The target is dephospho-CoA kinase from Actinomycetota.

Target sequence: MPTVIALTGGIAAGKSTVARVFARQGARIVDADKVAREVVEPGRPALAEIREAFGDEVIRPDGSLDRKALAERVFGDPEALARLNAITHPRIRDRVAERIAAAPDESIVVYDVPLLVEADLPQPFDAVVTVSAPAEERVSRLVSERGYTAVEAAQRVAAQASDADREAIADYVVDASGDLAGTERHALQVWHQIAAAFL

Starting minibinder sequence: SEQEEADDEFVRQFQQLSQITAEPVDDEEFYEDGEGRFEEAYRAYRERYGEGLSEEEAFERFARAMRRFYEEEQRRLERRRR

Predicted complex (target, then binder):
């Protein structure tokens, strides 16, 4: 089995930059949210089961999932949510496991998640990498790059777990403070540590 | 409290749903540091529970529930790694 690394980080910390560096080093990136969207695409068994369970109202005229309509049908209804999860979670889990198993035994797979949740973990990770940047820098990035006011940005950053909490579960920390080039250098340094430990 | 429990349940359910129900407007937006998922959850929270609340009140309740959710998930991950 390949080495499996979880990659996580807070809002505006720079996780995508780190993922790109790891990919350039040969890591296979498995994006959990992308897999989830894939398993419910037209022609997939999960979509047919969703249609059967929740009716044609959750299917758009083009045959794709009407995601808003589905959310409205199941939200607030624990039994409906459980039915949806029973259709989708096994398929997401199996698809992620397929992607991991398809990787060479001597390779590193990066499981790219913004938040690690129990239901989304297909197997134990070999290590956890978090991307860290000071709250003040993350606020600044949200203001300058995403159009938030300073108050809005601060609220979003404060709504998440602290860097200390995030780092407490990490085996490796990529320091994403400062500019893009610095983040890329630090990501590469961490990659080499991971490669030395696992390859 | 009962309200905190309801807010926590909303966040838990929405996090379970959002992998499937979030609109794929821009993959980079939804995967880049989690910003898109947070904003979609907040909009849905306001639609369901925002009646009678100011924007600031609604956001503060939502944000506290999100913080509690993140912290609990991190504690669960720590326990699994022991």
């Amino acid at each position: 089995m390949p080495t499996v690394i979880a990659l996580t980080g807070g809002i505006a910390a720079g996780k995508s930059t780190v993922a790109r560096v790891f990919a350039r080093q040969g890591a296979r990136i498995v994006d959990a949210d992308k897999v989830a969207r894939e398993v419910v695409e037209p022609g997939r068994p999960a979509l047919a089961e969703i249609r059967e369970a929740f009716g044609d109202e959750v299917i758009r005229p083009d045959g794709s999932l009407d995601r808003k309509a589905l959310a409205e049908r199941v939200f607030g209804d624990p039994e409906a949510l459980a039915r949806l999860n029973a259709i989708t979670h096994p398929r997401i889990r199996d698809r992620v496991a397929e992607r991991i198993a398809a990787a060479p035994d001597e390779s590193i797979v990066v499981y790219d998640v913004p938040l690690l949740v129990e239901a989304d973990l297909p197997q134990p990770f070999d290590a956890v990498v978090t991307v860290s940047a000071p709250a003040e820098e993350r606020v600044s990035r949200l203001v300058s790059e995403r159009g938030y006011t300073a108050v809005e940005a601060a609220q979003r950053v404060a709504a998440q777990a602290s860097d200390a909490d995030r780092e407490a579960i990490a085996d490796y920390v990529v320091d994403a403070s400062g500019d893009l080039a610095g983040t890329e250098r630090h990501a590469l340094q961490v990659w080499h540590q991971i490669a030395a430990a696992f390859l | 409290s009962e309200q905190e429990e309801a807010d926590d349940e909303f966040v838990r359910q929405f996090q379970q749903l959002s992998q499937i129900t979030a609109e794929p407007v821009d993959d980079e937006e939804f995967y880049e540091d989690g910003e898109g998922r947070f904003e979609e959850a907040y909009r849905a929270y306001r639609e369901r529970y925002g009646e009678g609340l100011s924007e600031e009140e609604a956001f503060e309740r939502f944000a506290r529930a999100m913080r509690r959710f993140y912290e609990e998930e991190q504690r669960r991950l720590e326990r699994r790694r022991r």

Every structure and binding effect here is computed, not measured.

## Mutant 1: R81A

Within the binder, the R81A swap does not alter predicted affinity for the target. Arg81, in the binder's tail, rests on the target's Val128, hydrogen-bonds to the Ile169 backbone and forms a salt bridge with Asp171. Alanine only grazes Phe125 and Val128, so those polar links appear dispensable. Our template, the best design so far, remains the starting sequence.

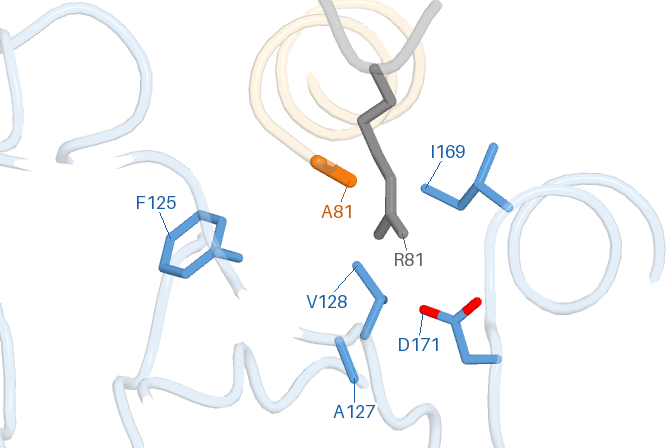
R81A, with the old side chain gray, the new one orange, and target residues including Val128, Ile169 and Asp171 blue. Only one of the repeated predictions is pictured each time, with dashes for its possible hydrogen bonds; the description keeps to bonds found in a majority of the models.

## Mutant 2: Q74A

Let's talk about Q74A. It doesn't change predicted binding. Gln74, on the binder's fourth helix, lies against the target's Asp165 and Ile169, while alanine scarcely reaches Ile169. Glutamine seems to contribute little here, and the template stands.

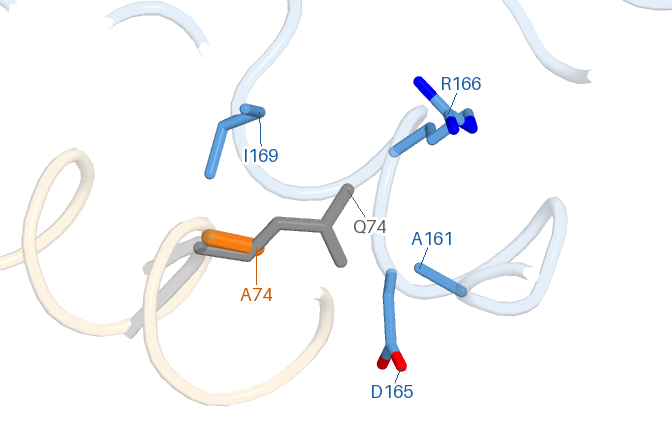
Q74A beside the target's Ala161, Asp165, Arg166 and Ile169.

## Mutant 3: E71D

Computed for E71D: essentially unaltered binding. Shortening this fourth-helix side chain still leaves a negative charge near the target's Asp165, so any repulsion presumably persists. The binder's Arg67 gains a salt bridge to that aspartate, with no net benefit. We keep Glu71.

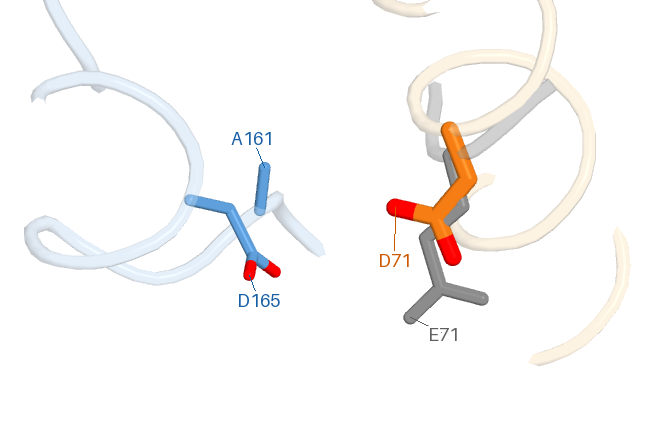
E71D with the target's Ala161 and Asp165.

## Mutant 4: R80L

R80L on this target: a probable improvement, by the prediction. Near the end of the fourth helix, Arg80 leans on the target's Leu121. Leucine keeps that contact, adds Phe125 and makes a backbone-to-backbone hydrogen bond with it. These greasy neighbors likely suit a nonpolar side chain better than a charged one. This mutant becomes the template.

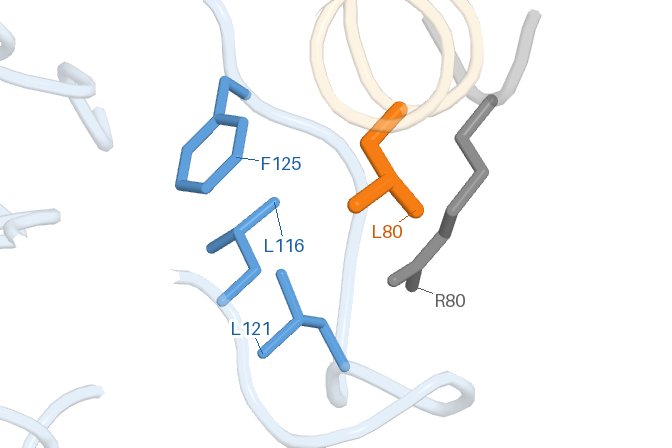
R80L, with the old binder laid onto the new pose, near the target's Leu116, Leu121 and Phe125.

## Mutant 5: L80E

If I had to sum up the prediction for L80E in a word, it'd be worse. Glutamate gives up leucine's contacts with the target's Leu121 and Phe125 and finds no lasting partner. Nearby, the binder's Arg82 loses its backbone hydrogen bond to Phe125. Both charges have now fared worse than leucine, which points to a hydrophobic preference. Leu80 stays.

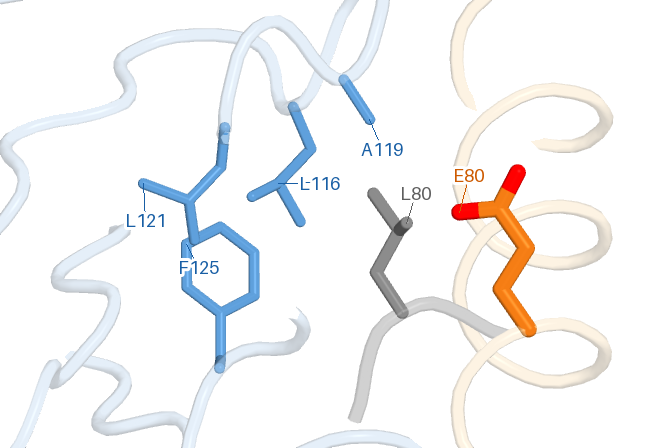
L80E among the target's Leu116, Ala119, Leu121 and Phe125.

## Mutant 6: M66I

In simulations of the complex, the M66I mutant is predicted to bind less favorably than the template. Met66, on the fourth helix, just brushes the target's Ala159, whereas isoleucine settles against Leu116. Contacts shift elsewhere too: the binder's Gln15 gains the target's Val117, while the binder's Ile20 loses the target's Ala36. These mixed changes don't explain the result, though a beta-branched residue may sit less comfortably in the helix. We keep methionine.

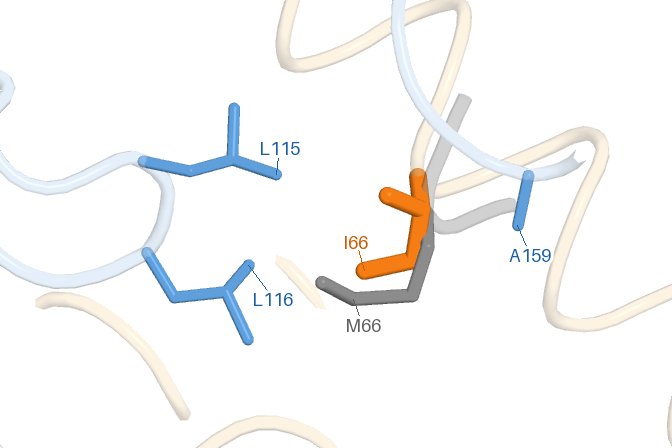
M66I near the target's Leu115, Leu116 and Ala159.

## Mutant 7: Q74L

Within the binder, the Q74L swap increases predicted affinity. In the current template, Gln74 contacts only the target's Ile169. Leucine nestles among Ala161, Asp165, Arg166 and Ile169. Since alanine made no difference, the gain probably takes a nonpolar side chain large enough to fill this space, where even charged neighbors offer carbon atoms to lean on. Q74L joins R80L in the template.

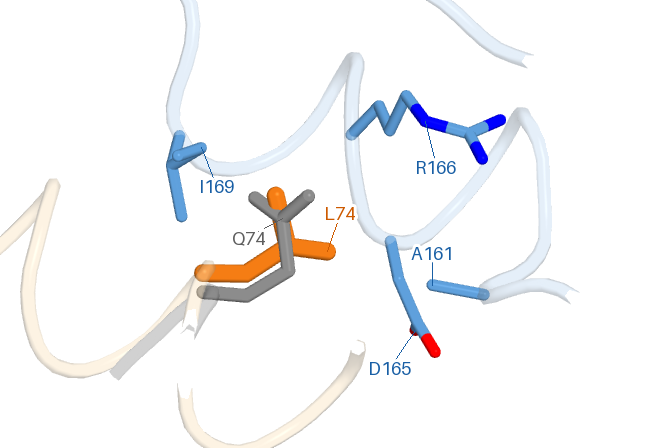
Q74L among the target's Ala161, Asp165, Arg166 and Ile169.

## Mutant 8: Y31N

Let's talk about Y31N. It leaves modelled binding about where it was. In this template, Tyr31 on the second helix lies against the target's Ser16 and Ala19. Asparagine only skims the target's Asp33, while the binder's Glu32 picks up a hydrogen bond to Ser16. The ring appears unnecessary, but the swap is not carried forward.

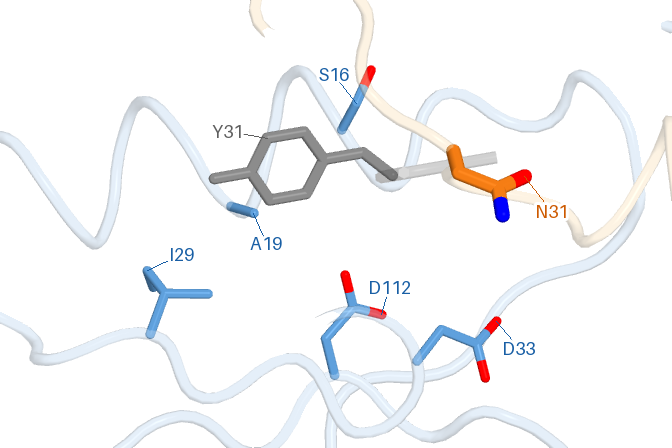
Y31N with target residues including Ser16, Ala19 and Asp33.

## Mutant 9: L74D

Computed for L74D: weaker binding to the target. Aspartate holds on to the target's Ile169 but loses Ala161, Asp165 and Arg166. It branches much as leucine does, so the likely trouble is chemical: a carboxylate replaces nonpolar surface, in the neighborhood of the acidic Asp165. The template keeps Leu74.

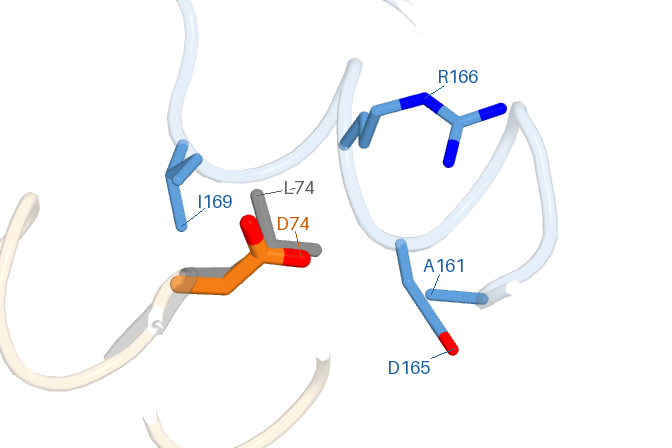
L74D beside the target's Ala161, Asp165, Arg166 and Ile169.

## Mutant 10: Y31E

Y31E on this target: a predicted wash. Tyrosine's contacts with the target's Ser16 and Ala19 disappear, and glutamate makes no consistent contact in their place. Taken with asparagine, this suggests that binder position 31 carries little of the interface. The template is unchanged.

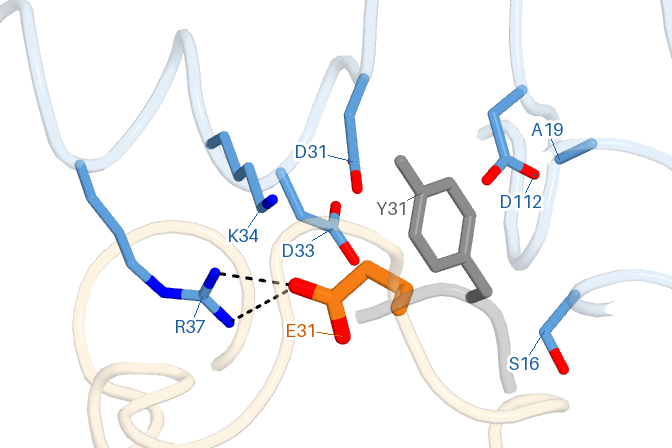
Y31E with target residues including Ser16, Ala19, Lys34 and Arg37.

## Mutant 11: L74E

If I had to sum up L74E in a word, going by the computation, it'd be worse. Glutamate reaches the target's Arg166 and Ile169, even forming a salt bridge with the arginine. But it loses Ala161 and brings negative charge close to Asp165. The bridge apparently cannot make up for that repulsion and the poorer packing. Leu74 stays.

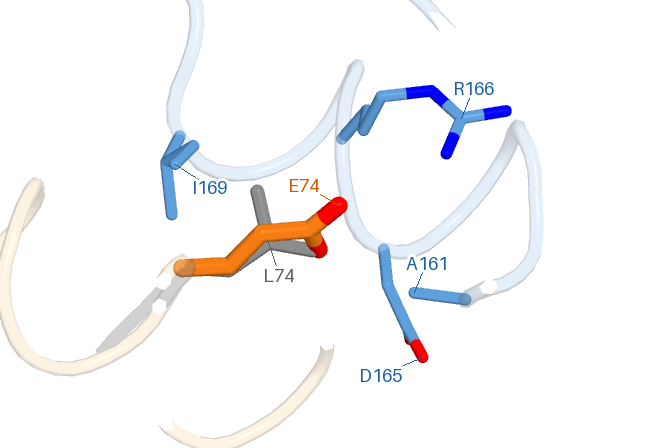
L74E among the target's Ala161, Asp165, Arg166 and Ile169.

## Mutant 12: F69W

In the simulated complex, the F69W mutant is expected to bind about as favorably as the template. Either ring at this fourth-helix position rests on the target's Leu115, and the larger one finds no new partner. Some first-helix contacts rearrange without changing the outcome. Phenylalanine seems sufficient, and we keep it.

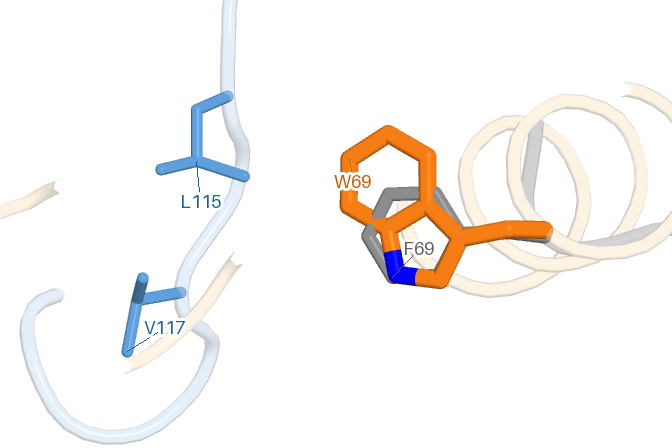
F69W next to the target's Leu115 and Val117.

## Mutant 13: L77M

Within the binder, the L77M swap leaves expected affinity about the same. From the fourth helix, leucine and methionine both tuck against the target's Thr8, Phe125, Val128 and Ile169. This largely hydrophobic pocket seems to accept either shape of similarly sized nonpolar side chain. Leu77 remains in the template.

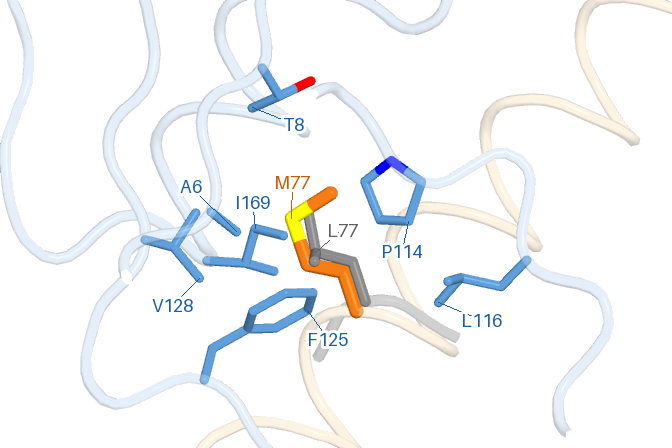
L77M with target residues including Thr8, Phe125, Val128 and Ile169.

## Mutant 14: E78Y

Let's talk about E78Y. It isn't predicted to change binding. Glu78, also on the fourth helix, touches the target's Ile169, and tyrosine does the same. With no further partner for the ring, the extra bulk seems to buy nothing. We keep glutamate.

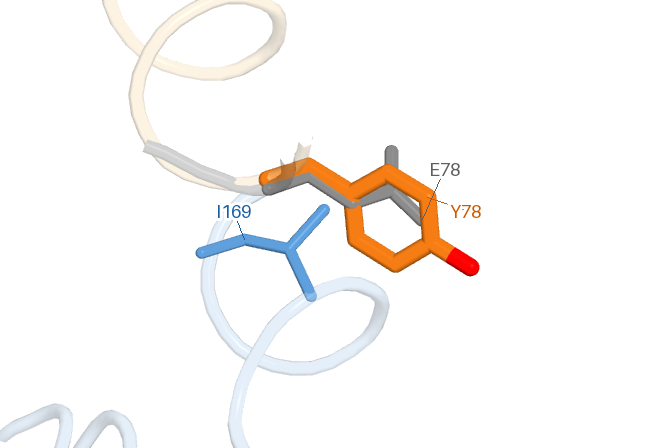
E78Y beside the target's Ile169.

## Mutant 15: E35L

Computed for E35L: tighter binding to the target. Glu35, on the third helix, lies against the target's Ile11, Arg146 and Tyr148, with a salt bridge to the arginine and a hydrogen bond to the tyrosine. Leucine keeps only the packing against Ile11 and Tyr148. Meanwhile, Arg146 finds new partners in the binder's Asp27 and Phe30, and the binder's Glu28 pairs with the target's Lys34. The gain may come from covering nonpolar surface without burying a charge, from these rearrangements, or from both. E35L enters the template.

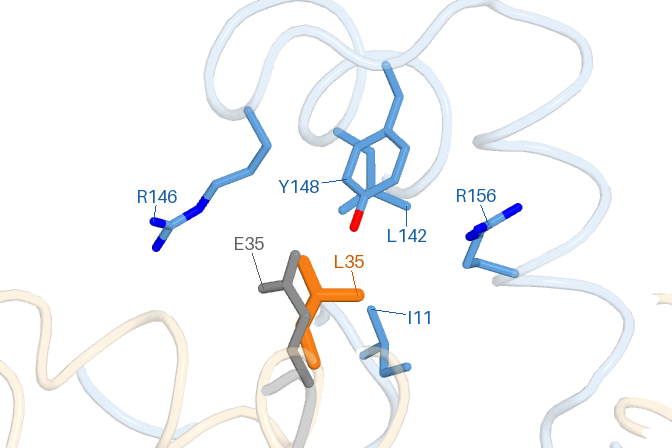
E35L with target residues including Ile11, Arg146 and Tyr148.

## What this target wants

The best design overall is E35L+Q74L+R80L, which is predicted to bind far better than the start and has a confidently modelled interface.

Final sequence: SEQEEADDEFVRQFQQLSQITAEPVDDEEFYEDGLGRFEEAYRAYRERYGEGLSEEEAFERFARAMRRFYEEELRRLERLRR

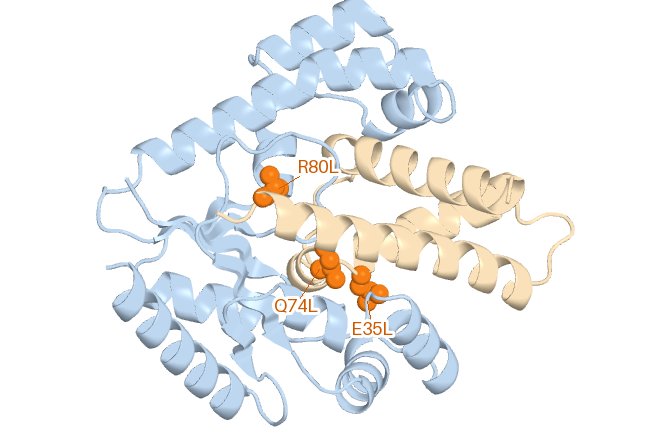
The whole final complex, with the target pale blue, the binder pale orange and the E35L+Q74L+R80L side chains as orange spheres.

So what should you take away? The predictions favor leucine at three binder positions: 35 against the target's Ile11 and Tyr148, 74 among its Ala161, Asp165, Arg166 and Ile169, and 80 against its Leu121 and Phe125. They accept leucine or methionine at binder position 77 and phenylalanine or tryptophan at 69, and are indifferent to the swaps tried at 31, 71, 78 and 81.

The modelled interface also includes the binder's Phe10, Phe14 and Leu17 around the target's Phe75, and the binder's Phe38, Glu39 and Phe59 around the target's Arg156. No mutant tests those positions, so their importance remains open.

The predictions disfavor replacing leucine with an acid at 74 or with either charge at 80, and replacing methionine with isoleucine at 66. At the sites explored, they tend to reward well-fitted nonpolar packing, and a salt bridge alone is a poor guide to the better design.